A nanobody against a Penicillium thioesterase domain-containing protein

The nanobody covered a surface of strands and loops on a thioesterase domain-containing protein from Penicillium. Leucines, prolines and a tryptophan formed a hydrophobic patch there, bordered by charged side chains and exposed loop backbone.

The target sequence was: MMNSLLQGYRPTFKPHPLGREAESLLLLSPAQQMCYYNGKLFGGYIALLMDRIIADCCKPAVTAYLNTSYLQSVPPTAPILLRAWPDRVEGRKIFLKGSLQIPGKASQDWIEAVKTEALFIGPKDPE

The starting nanobody was: QVQLVESGGGVVQAGGSLRLSCAASGSGIRILATAWYRQAPGNVRRLVAAILIDTGDTNYEDSVRGRFTISRDNAENTVSLQMNSLKPEDTAIYYCNVLFRRSGDSKLRSSWGQGTQVTVSS

The predicted pose of the binder on its target:
């Protein structure tokens, strides 16, 4: 069940001073191309993807909140880049940022279509 | 900077085939994905097909699924779009978009080709 929602999701990681960064470039299968409105990827599904890429930066921490801003519509067929990285750590509180980027129409750079600020809570026991 | 060479456009009758190619070059870059977009007169540029270089995963707009095939030639660093069973509504300028990174830089970038005209006559 969860595997079909995350088909093609294959994160890679880079070191970060506060842990690690994660990213995944993916193309959604037809079954994943959920649209509530024509031509626009469903915002609830986007939030699922954002939660997953952010969680991969800080496992086994658990989500406290995801503050997601939908800046541009996401075409369901476009290649998407999910990125997440830690922003700061305060004890067990791990603050993270996430980004969903898509190709720009006339720009040489990809544009940020979705932005997430999150708080995850680490385990009580020291690692 | 990435240099893109697009080729293969032209005029063809309905039911015919064309093969578009996009060759990308540049020193110190890693190409991650290539996509084809098209823009018909009076319309916005829309994705036609895309391929991820690492996995070979592909995606297609519904109107071209089953007729168009995107593929990568690893030896030539070229991505092609084979367009079969062409229809007049496929008439558009087709653009190659390459997603890449420069060595030592985490920023994801893209570059657009100049576009190649495809005209499908009745």
């Amino acid at each position: 069940m969860m595997n079909s929602l995350l088909q093609g999701y294959r994160p890679t990681f880079k070191p970060h001073p506060l842990g690690r960064e994660a990213e995944s470039l993916l193309l959604l299968s037809p079954a994943q191309q959920m649209c509530y409105y024509n031509g626009k990827l469903f915002g609830g599904y986007i939030a699922l993807l954002m939660d997953r890429i952010i969680a991969d930066c800080c496992k086994p921490a658990v989500t406290a909140y995801l503050n997601t801003s939908y800046l541009q519509s996401v075409p369901p067929t476009a290649p998407i880049l999910l990125r997440a990285w830690p922003d700061r750590v305060e004890g067990r509180k791990i603050f993270l940022k996430g980004s969903l980027q898509i190709p720009g129409k006339a720009s040489q750079d990809w544009i940020e279509a979705v932005k997430t600020e999150a708080l995850f809570i680490g385990p009580k026991d020291p690692e | 900077q990435v240099q893109l060479v697009e080729s293969g456009g032209g005029v063809v009758q309905a039911g015919g085939s064309l093969r578009l190619s996009c060759a990308a070059s540049g020193s110190g870059i890693r190409i991650l994905a290539t996509a084809w977009y098209r823009q018909a007169p009076g319309n916005v540029r829309r994705l036609v097909a895309a391929i991820l270089i690492d996995t070979g995963d592909t995606n297609y707009e519904d109107s071209v699924r089953g007729r168009f095939t995107i593929s990568r030639d690893n030896a030539e660093n070229t991505v092609s779009l084979q367009m079969n069973s062409l229809k007049p509504e496929d008439t558009a300028i087709y653009y190659c978009n390459v997603l890449f990174r420069r060595s030592g830089d985490s920023k994801l970038r893209s570059s657009w080709g100049q576009g190649t005209q495809v005209t499908v006559s009745s």

Structures and outcomes alike came from prediction rather than measurement. Numbering ran sequentially along each chain, without an antibody scheme. Each step changed the working design, meaning the best nanobody so far, and only improvements were carried forward.

The first change, A50R, replaced a CDR2 alanine that lay against the target's Leu27 and Pro79. Its predicted effect on binding was negative. The variant could not be placed reliably, perhaps because a long, charged side chain fitted poorly against these nonpolar residues.

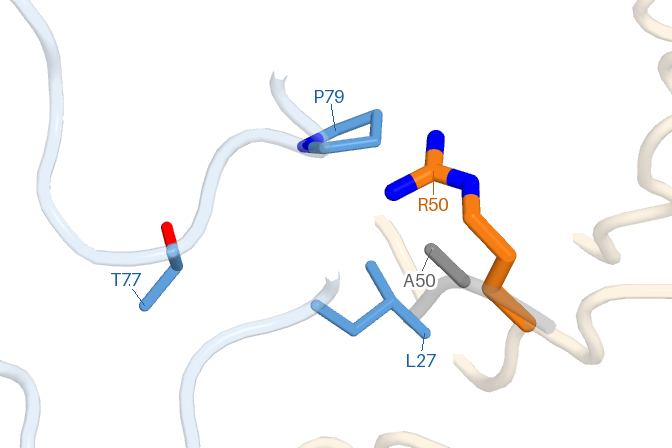
A50R is shown with the old side chain gray, the new one orange, and target Leu27, Thr77 and Pro79 blue. Each close-up shows one of several predicted models, with close polar atoms joined by dashes; the description keeps to bonds found in a majority of the models.

R101N changed a CDR3 arginine that formed a salt bridge with the target's Glu23 but also sat near its like-charged Lys14. The variant was predicted to bind more weakly than the working design. Its pose was uncertain, but losing the bridge probably outweighed any relief from repulsion.

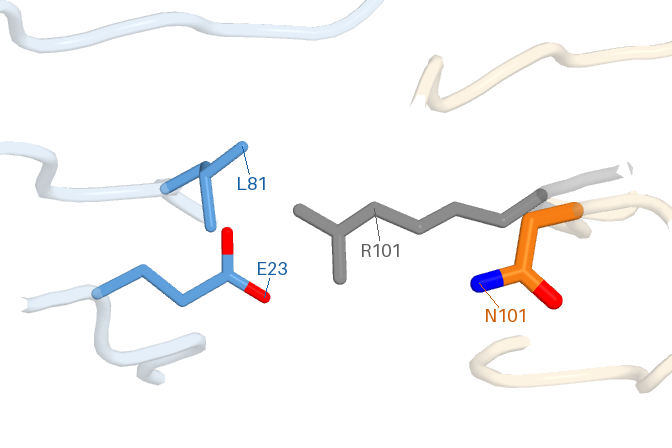
R101N is shown with target Glu23 and Leu81.

R101T put threonine in place of the same arginine opposite the target's Glu23. Per the model, binding moved sharply downward. No dependable structure emerged, though a short, neutral side chain could hardly have replaced the charge pair.

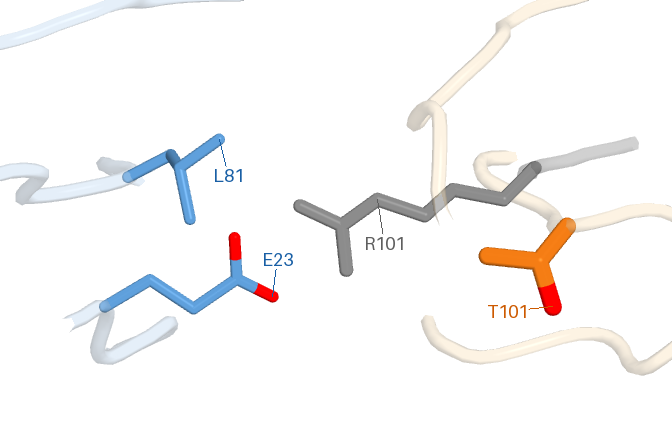
R101T is shown with target Glu23 and Leu81.

L52R altered a CDR2 leucine nestled against the target's Leu25, Leu26 and Leu27. In silico, it lowered affinity greatly. The new contacts were unresolved, but burying a charge among leucines was a likely cost.

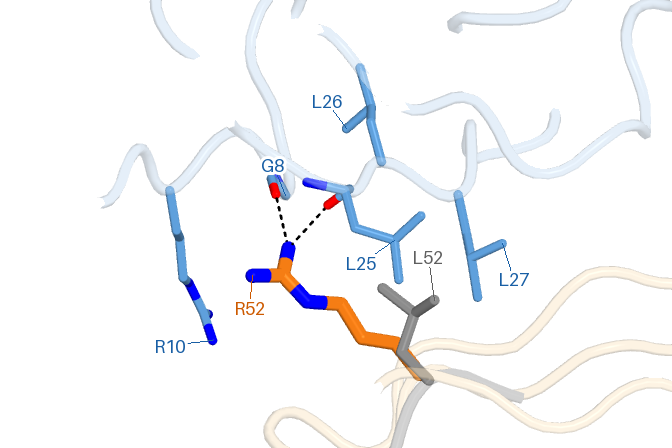
L52R appears beside target Arg10, Leu25, Leu26 and Leu27.

The next step paired L52Q, at that same leucine cluster, with L108F, where a CDR3 leucine touched the target's Leu81 and Trp110. Under these changes, predicted binding was worse. With no trustworthy pose, the added polarity at 52 could not be separated from the added bulk at 108.

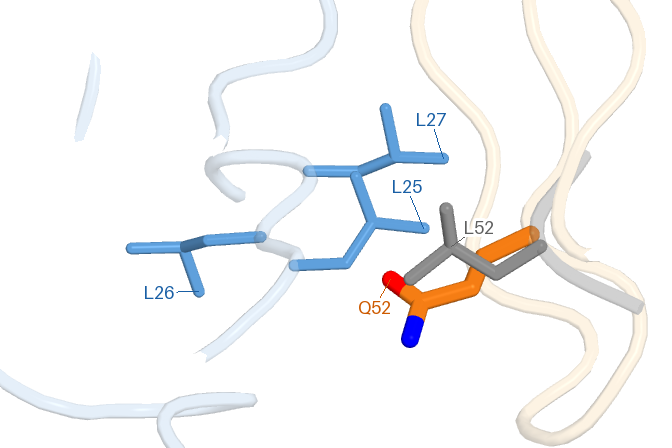
L52Q appears beside target Leu25, Leu26 and Leu27.

A50W and L108D replaced the alanine on the target's Leu27 and Pro79 and the leucine on its Leu81 and Trp110. The computed effect was strongly negative. The complex was left uncertain; crowding by tryptophan, a carboxylate on a nonpolar surface, or both might have been responsible.

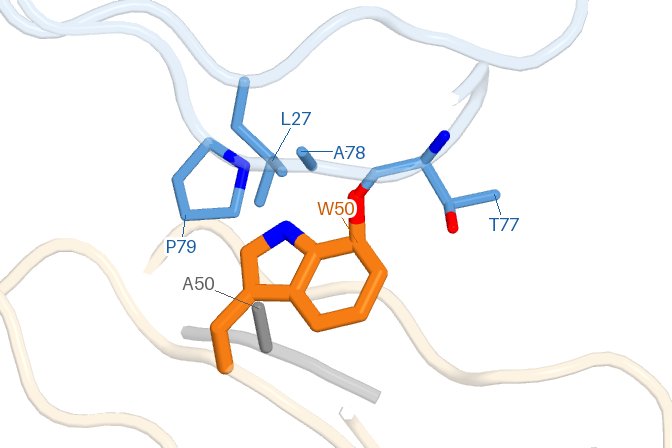
A50W is drawn with target Leu27, Thr77, Ala78 and Pro79.

R101M exchanged the arginine paired with the target's Glu23 for methionine. Against the working design, the variant was expected to bind far more weakly. It too lacked a reliable pose. Since methionine kept much of arginine's length, the three substitutions together suggested that the charge mattered.

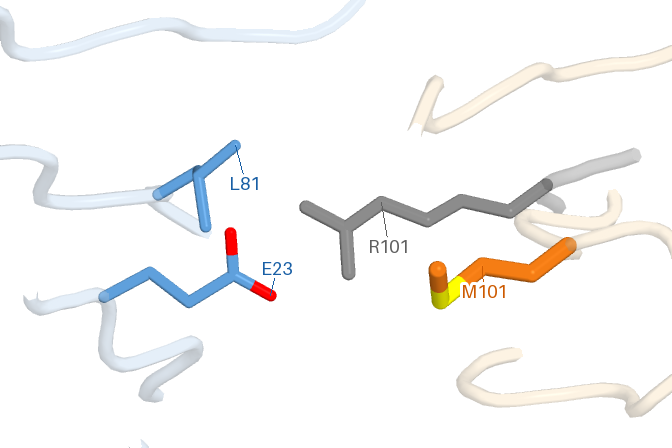
R101M is drawn with target Glu23 and Leu81.

R101T, K107I and S110N came together. The binder's Arg101 and Lys107 had formed salt bridges with the target's Glu23 and Asp109, respectively, while Ser110 hydrogen-bonded to the backbone of target Gln108. Modelled binding fell steeply, and no clear arrangement emerged. R101T alone had already caused a large drop, so little could be learned about its companions.

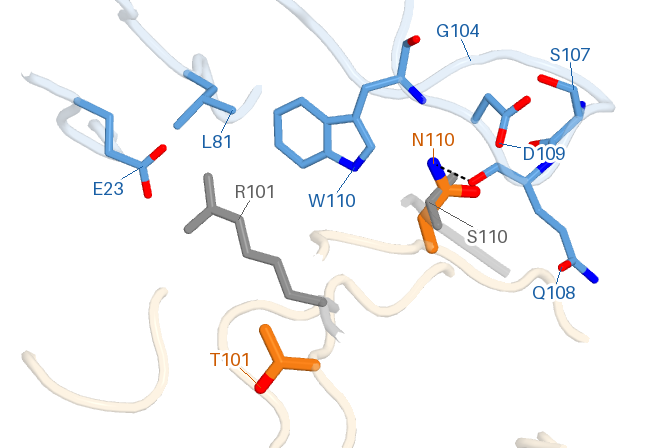
S110N and R101T are shown with target Glu23, Gln108, Asp109 and Trp110.

N59L and L108V followed. In CDR2, Asn59 had touched the target's Leu27 and hydrogen-bonded to its Gln33 and the backbone of its Leu28 and Thr77, while Leu108 rested on target Leu81 and Trp110. In silico, the pair lowered affinity. Placement was doubtful, but leucine could not make asparagine's side-chain hydrogen bonds, and valine may have been too short.

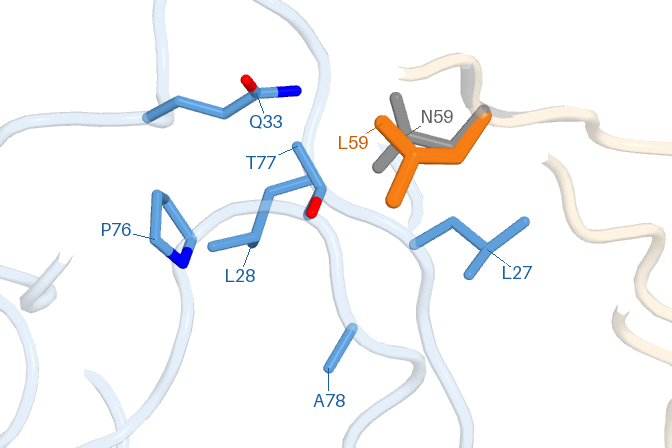
N59L is overlaid on the earlier design's pose, near target Leu28, Gln33 and Thr77.

N59T and R101N changed both that hydrogen-bonding asparagine and the arginine facing the target's Glu23. Under this pair, predicted binding was much worse. There was no credible pose to inspect. R101N alone had cost less, which hinted that threonine also failed to stand in for Asn59.

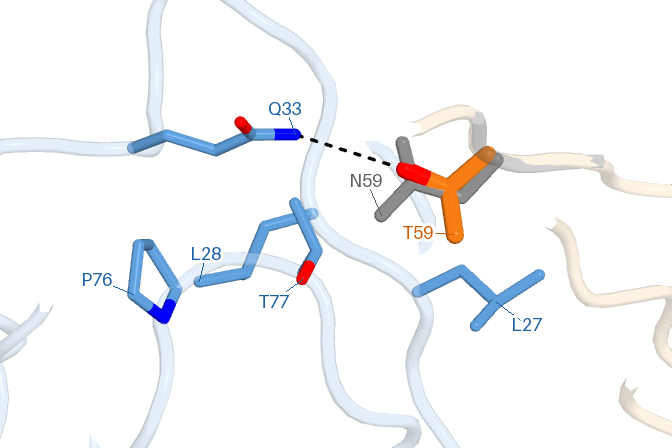
N59T is shown with target Leu28, Gln33 and Thr77.

L99Y replaced a CDR3 leucine that contacted the target's Leu25 and Trp110. Its predicted effect was about neutral, and it was not kept. Tyrosine met the target's Pro79, Pro103 and Trp110, but the binder's framework Trp112 lost hydrogen bonds to the backbone of target Gly104 and Lys105. Gains and losses plausibly cancelled.

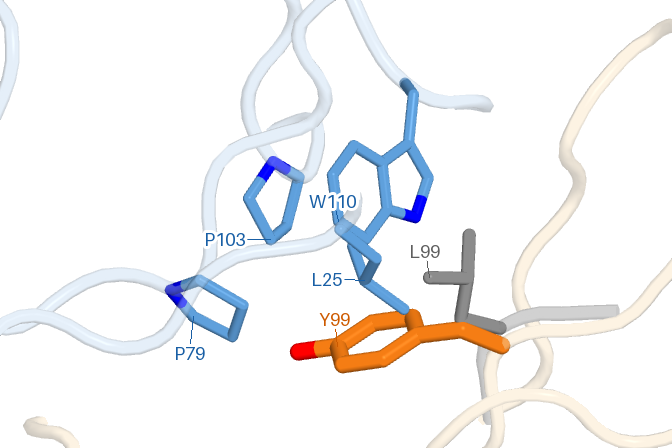
L99Y appears among target Leu25, Pro79, Pro103 and Trp110.

A33M, I51Q and S110K were combined. The binder's Ala33 and Ile51 had only grazed target Leu25 and Leu27, respectively, and Ser110 bonded to the backbone of target Gln108. The variant and the working design were predicted to bind about equally, so nothing was retained. Met33 reached target Pro79, Gln51 stayed peripheral, and Lys110 bonded to the backbone of target Ser107 and Gln108. The binder's Trp112 lost its hold on target Gly104 and Lys105, possibly offsetting those gains.

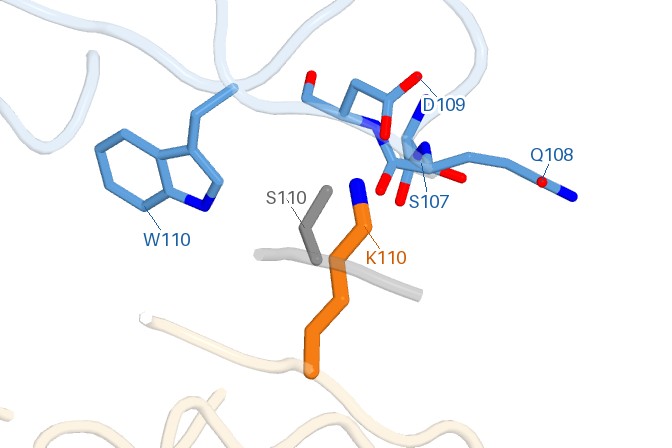
S110K appears beside target Ser107, Gln108, Asp109 and Trp110.

L52M, N59D and S110D altered the leucine on the target's leucine cluster, the asparagine bonded to its Gln33 and nearby backbone, and the serine at its Gln108. Per the model, binding moved far downward. The pose was unsettled. Either aspartate might have been repelled by backbone carbonyls, but no single change could be blamed.

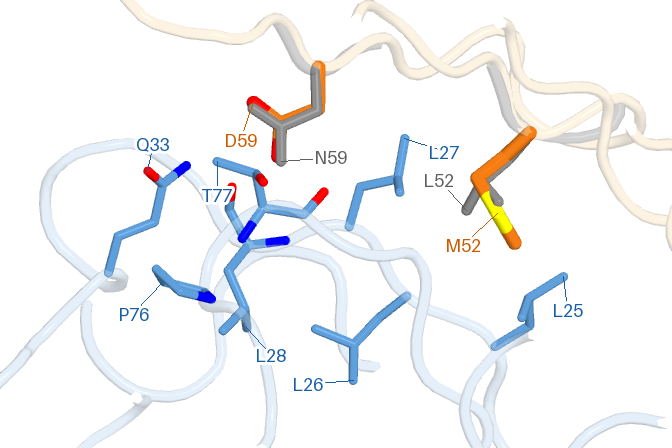
N59D and L52M are overlaid on the earlier design's pose, near target Leu25, Leu27, Gln33 and Thr77.

I31V, L108M and R109Q came next. Ile31 in CDR1 had made no lasting contact, Leu108 lay on the target's Leu81 and Trp110, and Arg109 brushed its Gln108 and Trp110. Under these changes, predicted binding was better, and all three entered the working design. Met108 kept the same partners, Val31 still had no steady contact, and Gln109 touched only lightly. The binder's Leu52 and Asn59 lost packing against target Leu26 and Thr77, respectively. Flexible methionine may have fitted more comfortably, but the contacts did not explain the gain.

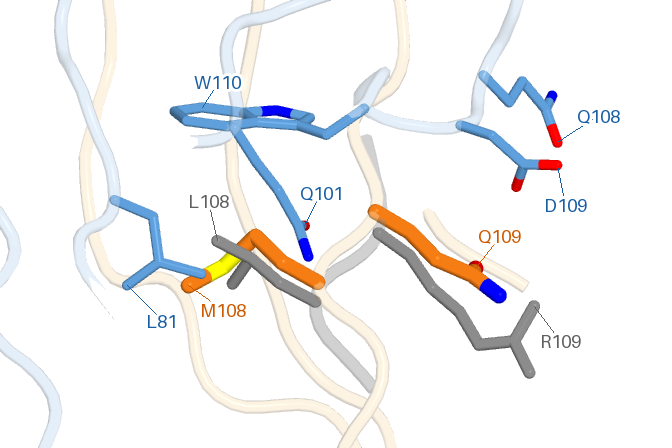
L108M and R109Q are drawn with target Leu81, Gln108, Asp109 and Trp110.

L99I changed a leucine that by then leaned only on the target's Trp110. The computed effect was strongly positive, and the change was kept. Isoleucine touched target Leu25, Pro79 and Trp110. The binder's Ala35 and Ala50 also gained contact with target Pro79, and its Leu47 with target Ala78. Meanwhile, the binder's Leu52 left target Leu25, and its Thr55 and Asp57 left target Arg10, breaking a salt bridge. Branching nearer the backbone probably seated the nanobody more snugly on the hydrophobic patch than leucine or the larger tyrosine had.

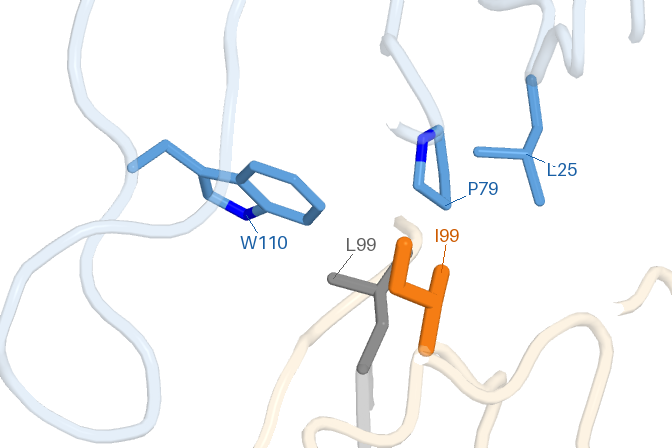
L99I is drawn with target Leu25, Pro79 and Trp110.

I51V and S111I replaced an isoleucine that skimmed the target's Leu27 and a serine hydrogen-bonded to its Ser107. The variant was expected to bind about as well as the working design, which stayed as it was. Val51 remained marginal, and Ile111 rested against target Ser107, apparently an even trade for the hydrogen bond.

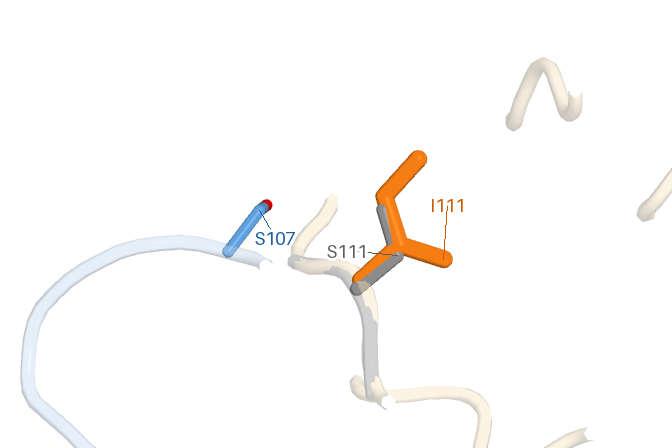
S111I is shown with target Ser107.

L32K and S110H changed a CDR1 leucine in faint contact with the target's Leu25 and a serine that lay against its Trp110 and shared a backbone hydrogen bond with its Gln108. Modelled binding moved upward, and both changes were kept. Lys32 stayed at the margin. His110 preserved the backbone pairing, spread across target Pro103 and Ser107 through Trp110, and bonded to the backbone of target Asp109. The binder's Leu52 regained target Leu25, while its Ser111 lost the bond to target Ser107. A ring able both to pack and to hydrogen-bond plausibly suited this loop, although neither change was tested alone.

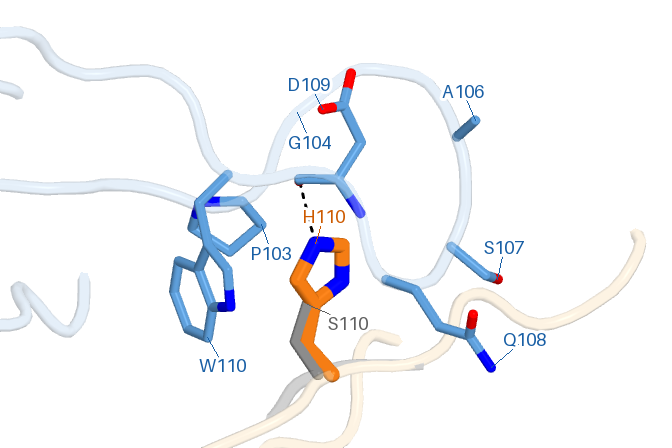
S110H is shown with target Pro103, Ser107, Gln108, Asp109 and Trp110.

The best design overall carried I31V, L32K, L99I, L108M, R109Q and S110H, and was predicted to bind far better than the start, with a confidently modelled interface. Its sequence was: QVQLVESGGGVVQAGGSLRLSCAASGSGIRVKATAWYRQAPGNVRRLVAAILIDTGDTNYEDSVRGRFTISRDNAENTVSLQMNSLKPEDTAIYYCNVIFRRSGDSKMQHSWGQGTQVTVSS

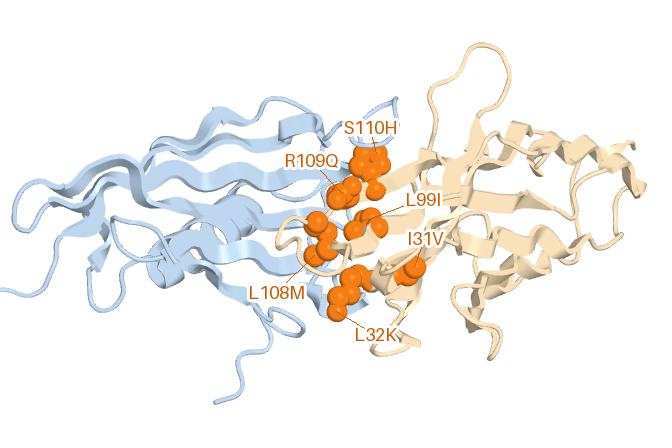
The whole final complex is shown with the target pale blue, the binder pale orange, and side chains that differ from the start as orange spheres.

The predictions favored nonpolar side chains of moderate size over the target's Leu25, Leu27, Pro79, Leu81 and Trp110. The binder supplied Leu52, Ile99 and Met108, with the small Ala50 alongside, and the evidence for isoleucine at 99 was the most direct. Around that core, they favored specific polar partners: Arg101 for the target's Glu23, Asn59 for its Gln33 and neighboring backbone, and His110 and Trp112 along its loop from Gly104 to Asp109. They disfavored arginine at binder positions 50 and 52 and every neutral replacement tried for Arg101. Less certainly, because the changes came in groups, they also argued against tryptophan at 50, replacing Asn59, and aspartate at 108 or 110.